The target is Hcp, a type VI secretion system effector from Pseudacidovorax.

Target sequence: MSFNQDQQIDADEALRMLELSLNRADNIDVVMSIESKGNQIEGESPRAFSDGKKRMAVLGYFAAVRADAAPGGTKSKLTLNAMLIVRRCDAATASIANLIKSQASDVSVLLSCFKASGDSSPGQESTLEIALEEARLSNYALVTGGSVGVPCEILAFAYRRMVIASAPQLKDGRRGAVRGAELG

Starting binder sequence: SALEEFIDYLREKYGDDTKFRFVSASNFDFDPDWFDDPNTIVFFFFFSNLLFFEPFLDFYLKLQDS

The predicted pose of the binder on its target:
Amino acid sequence: MSFNQDQQIDADEALRMLELSLNRADNIDVVMSIESKGNQIEGESPRAFSDGKKRMAVLGYFAAVRADAAPGGTKSKLTLNAMLIVRRCDAATASIANLIKSQASDVSVLLSCFKASGDSSPGQESTLEIALEEARLSNYALVTGGSVGVPCEILAFAYRRMVIASAPQLKDGRRGAVRGAELG
Amino acid sequence: SALEEFIDYLREKYGDDTKFRFVSASNFDFDPDWFDDPNTIVFFFFFSNLLFFEPFLDFYLKLQDS
Repeated sequence: MSFNQDQQIDADEALRMLELSLNRADNIDVVMSIESKGNQIEGESPRAFSDGKKRMAVLGYFAAVRADAAPGGTKSKLTLNAMLIVRRCDAATASIANLIKSQASDVSVLLSCFKASGDSSPGQESTLEIALEEARLSNYALVTGGSVGVPCEILAFAYRRMVIASAPQLKDGRRGAVRGAELG
Repeated sequence: SALEEFIDYLREKYGDDTKFRFVSASNFDFDPDWFDDPNTIVFFFFFSNLLFFEPFLDFYLKLQDS
């Protein structure tokens, strides 16, 4: 596997990298919080957090950020495509529907990723966090049947800004040095 | 496969000159310079099970066709 800054990744290498990532998904636990007007939508994830609020388990997420040449500029223009999130329908589904009905804007979404260790203690810290700021739920789909076996929903969040923070997990469960980026 | 179909879709839509970079929940190192490199698309993704990718792809493609 190679990420080379000066080389275009061909289709075969991209496919291999996607397959490798999907094959390792068993080791990752992803949860989400959604906040609107100071109120957090709580889910049913059993992972403990120090604030005592339950997050929403995430079965998948996907976002694209495109860099294009800017006319006459020295920096690229970024296009931030919506974040698509797949989750199981649960108690939070009604609260999410209210975001659609109220056309809520300025929503905050935080995706937190953990290595699945079998230890969900409040002291374990995430290895990757993706925050969507000034977000809005722009599309929604209910997915039923098929090989999934339980009702799922797909959320699309449009957002003004994406903030990424990543750090390795130390052997005691704490985060190592944090690296970050702000896009938008 | 659904993965191959997705990659073919991306190359058809964005052309052969587009650089694709992938940042997953399990392999999340990235180069900030990618965001200043024109004709680059960086994907941030995670799927807990390969089975979720197919319904995701169906939804994603419908959004692009709207």

All structures and outcomes described here were computed from models of the binding interface, not measured.

## Mutant 1: L50M

The replacement L50M changed a leucine in the binder's third helix that rested against target Leu22. The predicted stability of the complex was essentially unchanged, and the starting design remained the template. Methionine reached the same leucine, suggesting that either flexible, nonpolar side chain could serve this helical patch.

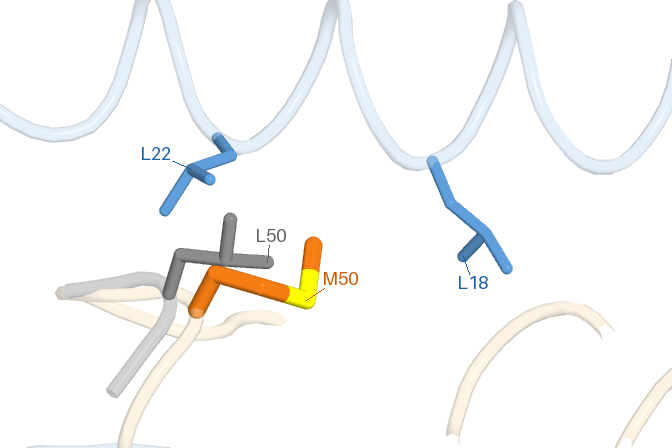
L50M beside target Leu18 and Leu22, with the old side chain in gray, the new one in orange and target residues in blue. These views use one predicted model apiece and draw its polar contacts as dashes; some don't hold up in repeat predictions, and the text doesn't count them.

## Mutant 2: A25F

Binder Ala25, in a loop, touched target Cys113 before the replacement A25F. This mutant was predicted to destabilize the complex and was dropped. The ring kept Cys113 and reached target Ile28 and Leu128, but binder Leu3, Ser26 and Phe47 lost their respective contacts with target Leu22, Ile28 and Phe62. Accommodating so much bulk may have disturbed the fit elsewhere.

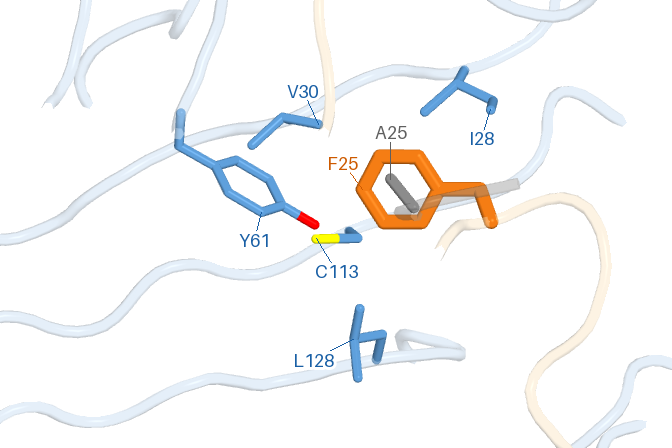
A25F with target Ile28, Cys113 and Leu128.

## Mutant 3: F44L

F44L altered the binder's second strand, where Phe44 formed a backbone hydrogen bond with target Ala63 and lay against Val65, Met162, Ile164 and Leu183. Predicted stability stayed about level, so the template kept phenylalanine. Leucine preserved the hydrogen bond and the Met162 and Ile164 contacts, exchanging Val65 and Leu183 for Ile130. This hydrophobic site apparently did not require an aromatic ring.

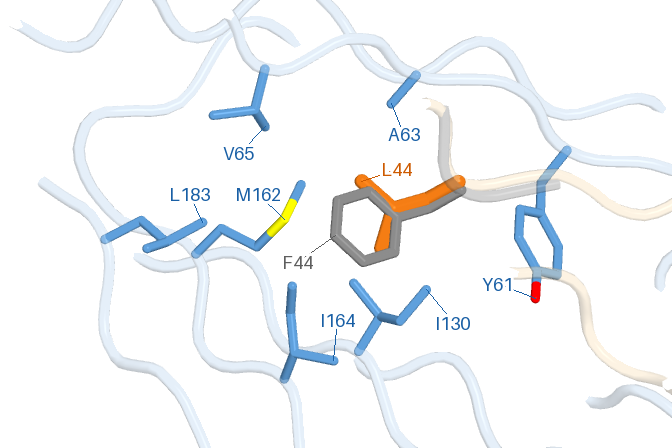
F44L among target Ala63, Val65, Ile130, Met162, Ile164 and Leu183.

## Mutant 4: S26A

S26A removed the hydroxyl from a binder loop serine that touched target Arg24 and Ile28. It was predicted neither to stabilize nor to destabilize the complex, and was not kept. Alanine retained only Ile28, which suggested that the hydroxyl and the Arg24 contact contributed little.

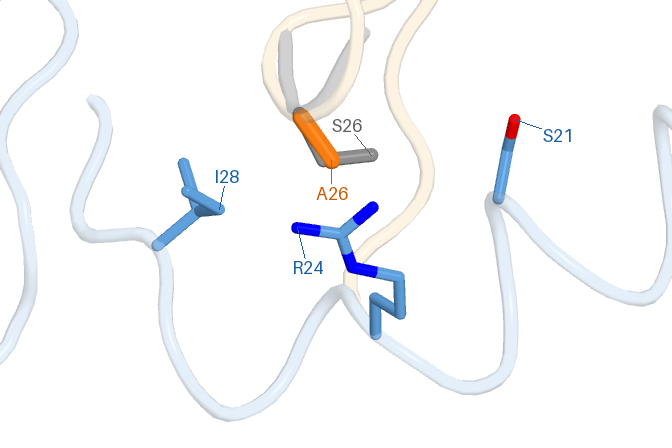
S26A near target Arg24 and Ile28.

## Mutant 5: R21K

In the binder's first strand, R21K replaced an arginine that only grazed target Phe3, Gln5 and Ile9. The prediction showed no real change in stability, and arginine stayed. Lysine preserved the positive charge but made no persistent contact with the target, so the arginine's glancing contacts probably mattered little.

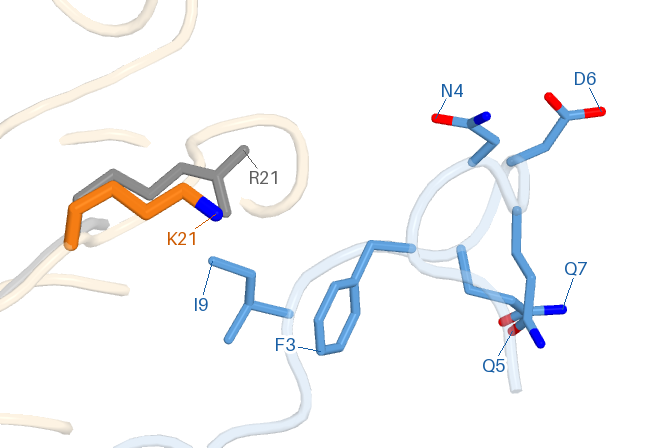
R21K near target Phe3, Gln5 and Ile9.

## Mutant 6: F45R

Phe45, on the binder's second strand, sat against target Leu18 and Ser21 in a helix and Phe62 in a strand. The replacement F45R was predicted to destabilize the complex, leaving the template as it was. Arginine held only Phe62. Binder Phe22 also parted from target Ala14 and Leu18, and binder Leu3 from target Leu22. A charged group was probably a poor match for this largely nonpolar junction and loosened the packing along the target helix.

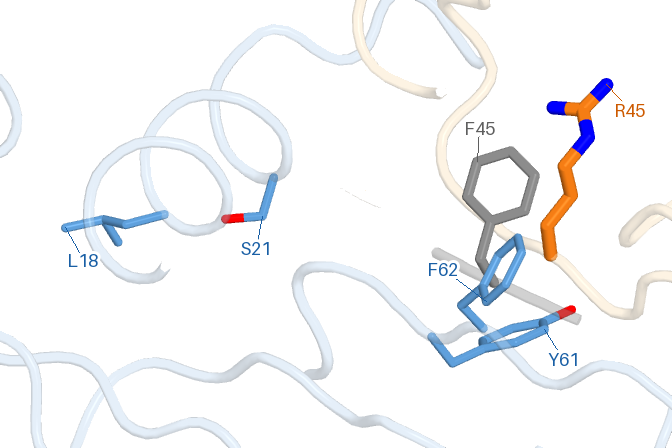
F45R with target Leu18, Ser21 and Phe62.

## Mutant 7: F59Y

F59Y added a hydroxyl to a ring in the binder's third helix that contacted target Leu84, Asn139, Ala141 and Ile154. The mutant came out about even with the template in predicted stability and was set aside. Tyrosine kept the nonpolar contacts and formed a hydrogen bond to Asn139. That bond may only have repaid the cost of taking the hydroxyl out of water.

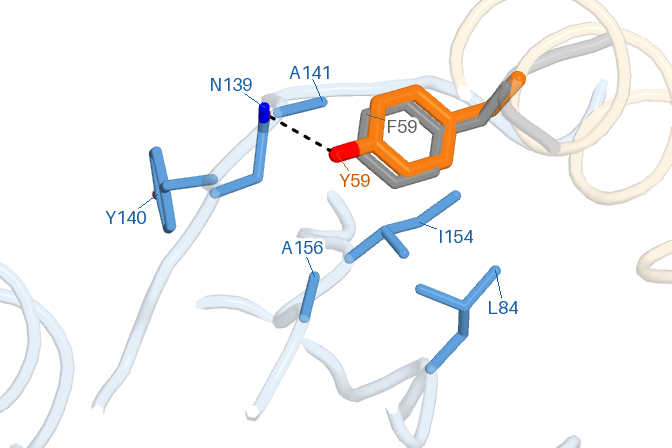
F59Y against target Leu84, Asn139, Ala141 and Ile154.

## Mutant 8: D33E

D33E lengthened an acidic side chain in the binder's second helix that had no lasting contact with the target. Its predicted effect on the complex was neutral, and it was not carried forward. Glutamate found no steady partner either, as might be expected of a conservative replacement outside the contact surface.

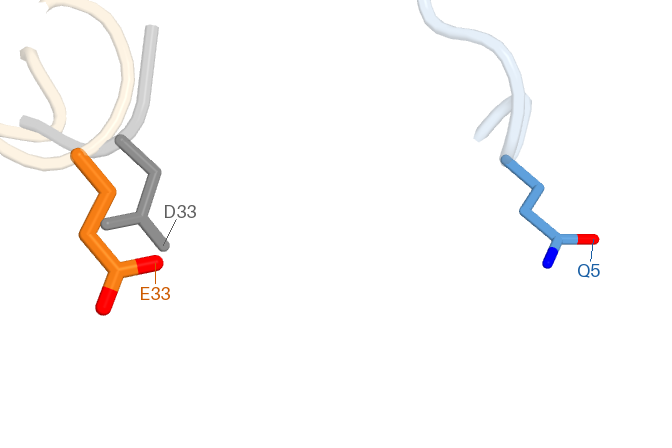
D33E with target Gln5 nearby.

## Mutant 9: L63I

Near the end of the binder's third helix, Leu63 met target Leu84 and Asn139. With the replacement L63I, the complex was predicted to be about as stable as before, and the template retained leucine. Isoleucine touched the same residues, so this site seemed indifferent to where the side chain branched.

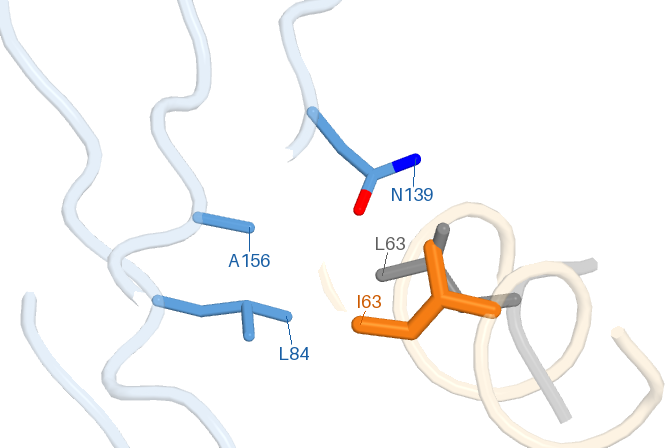
L63I beside target Leu84 and Asn139.

## Mutant 10: E4L

E4L put a nonpolar side chain in the binder's first helix, where glutamate had leaned on target Leu15. Predicted stability hardly moved, and the replacement was not adopted. Leucine also touched Leu15, while the distant binder Phe30 gained contacts with target Arg179 and Gly180. Glutamate's methylene groups may already have supplied what the Leu15 contact needed.

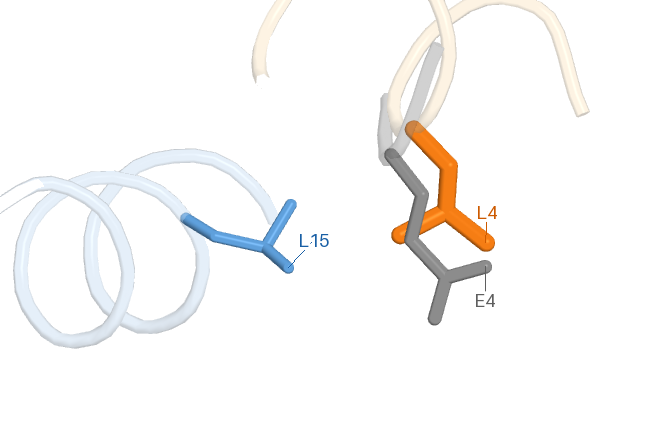
E4L next to target Leu15.

## Mutant 11: F46H

F46H changed a residue in the binder's second strand that shared a backbone hydrogen bond with target Tyr61 and contacted Ala25, Ile28, Val30, Leu59, Gly60 and Tyr61. The replacement was predicted to stabilize the complex, and this mutant became the template.

Histidine kept the hydrogen bond and still met target Ala25, Ile28, Val30 and Tyr61, but no longer Leu59 or Gly60. Farther away, binder Phe28, Phe30 and Phe35 gained contacts with target Ile164, Leu183 and Ala67, respectively, while other contacts went, including the salt bridge from binder Asp29 to target Arg179. A smaller, more polar ring may have filled the site with less crowding, though the contacts did not separate that effect from the distant rearrangement.

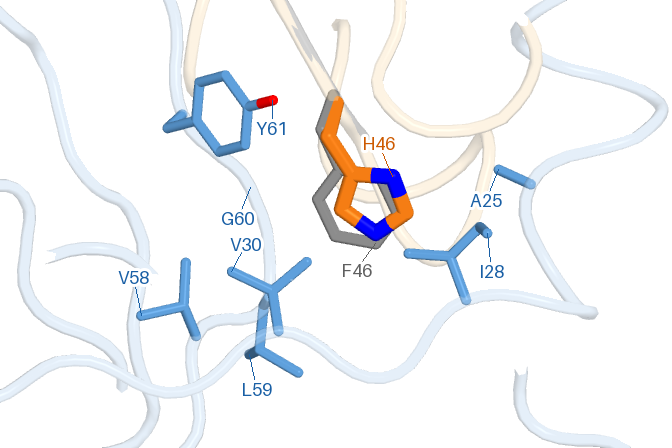
F46H among target Ala25, Ile28, Val30, Leu59, Gly60 and Tyr61.

## Mutant 12: D58S

On the new template, D58S removed a charge from the binder's third helix, at a position with no steady target contact. It was predicted to destabilize the complex and was discarded. Serine had no stable partner either. Binder Phe28, Phe30 and Phe35 lost the contacts gained with F46H, although the salt bridge to target Arg179 returned. Nothing at position 58 itself explained the result; an indirect effect on the helix was possible, since serine is a weak helix former.

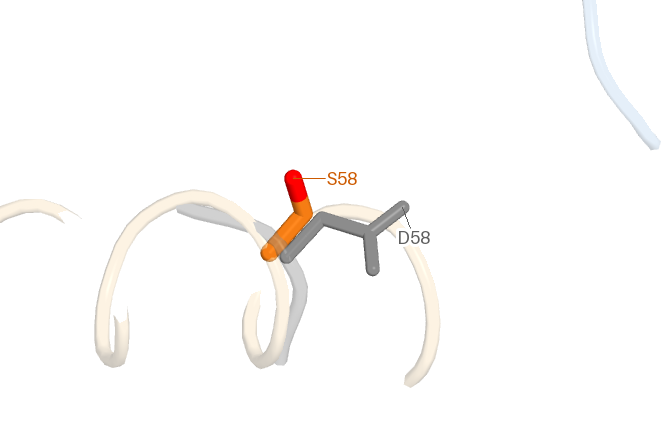
D58S, with no target residue close enough to be drawn.

## Mutant 13: F52I

Phe52, early in the binder's third helix, lay against target Leu59 and the loop residue Val148. The replacement F52I was predicted to stabilize the complex, and it joined F46H in the template. Isoleucine kept Leu59 and traded Val148 for Val86, on a target strand. Some contacts elsewhere disappeared, including that of binder Phe6 with target Leu18. The compact, branched side chain probably sat better against the aliphatic residues of the sheet than the ring had.

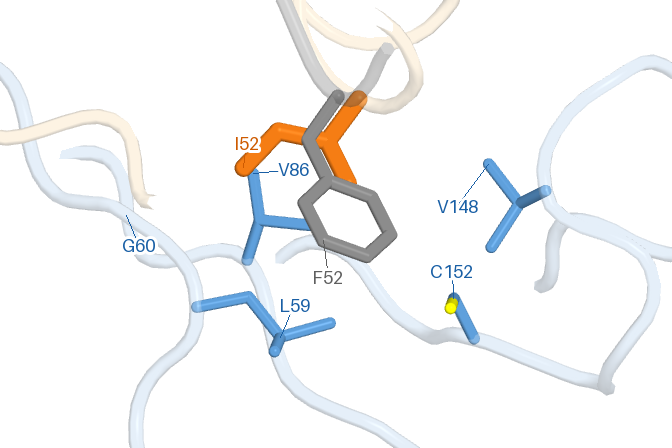
F52I with target Leu59, Val86 and Val148.

## Mutant 14: H46G

H46G removed the side chain with which binder His46 touched target Ala25, Ile28, Val30 and Tyr61. This mutant was predicted to destabilize the complex severely, and histidine was retained. Glycine kept only the backbone hydrogen bond to Tyr61. The binder shifted on the target, and its Glu4, Ala25 and Phe28 lost contact with target Leu15, Tyr61 and Ile164, respectively. Although histidine had improved on phenylalanine, the site evidently still needed filling, and glycine's flexibility may also have weakened the strand.

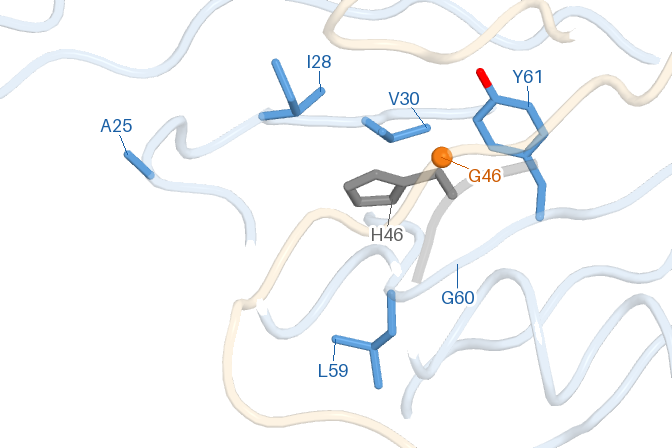
H46G with target Ala25, Ile28, Val30 and Tyr61.

## Mutant 15: F43Y

F43Y added a hydroxyl to a ring on the binder's second strand that covered target Phe62 and Ala64. No appreciable change in stability was predicted, and the template kept phenylalanine. Tyrosine covered the same residues, and binder Phe6 regained target Leu18. The ring appeared to do the work, with the hydroxyl merely tolerated.

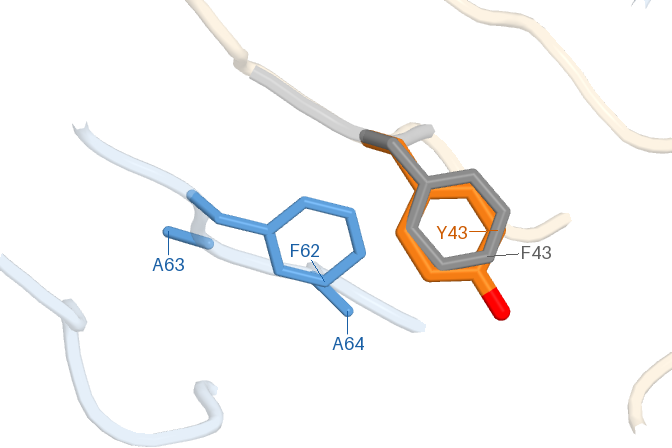
F43Y over target Phe62 and Ala64.

## What the predictions favor

The best design was mutant 13, carrying F46H and F52I. Together they were predicted to stabilize the complex greatly relative to the start, and the interface was modelled with confidence.

Final binder sequence: SALEEFIDYLREKYGDDTKFRFVSASNFDFDPDWFDDPNTIVFFFHFSNLLIFEPFLDFYLKLQDS

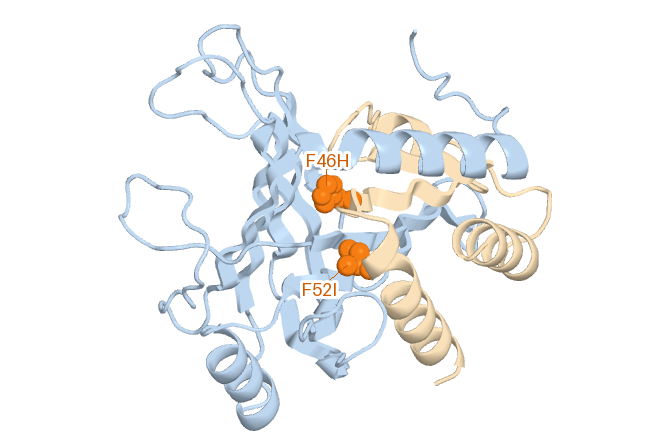
The whole final complex, with the target in pale blue, the binder in pale orange and the side chains that differ from the start as orange spheres.

The modelled interface was built around strand pairing. Binder Thr40, Val42, Phe44, His46 and Ser48 made backbone hydrogen bonds with target Ala67, Val65, Ala63, Tyr61 and Leu59, respectively. On either side, the binder's first helix lay along target Ala11 to Leu22, its third helix covered target Leu84 and its neighbors, and its Phe28, Phe30 and Phe35 reached the patch around target Ile164 and Leu183.

The predictions favored a close fit over sheer bulk. Binder position 46 did best with histidine's compact ring against target Ile28, Val30 and Tyr61, and position 52 with the branched aliphatic isoleucine against target Leu59 and Val86. Position 45 favored a hydrophobic ring between target Leu18 and Phe62. Positions 43 and 59 accepted either phenylalanine or tyrosine, and positions 44, 50 and 63 accepted the alternative nonpolar residues tried. The replacements at 4, 21, 26 and 33 made little difference.

The predictions argued against glycine at binder position 46, arginine at 45, a large ring at 25 and, for less clear reasons, serine in place of Asp58. An extra hydrogen bond to target Asn139 brought no predicted gain, and the salt bridge to target Arg179 appeared dispensable.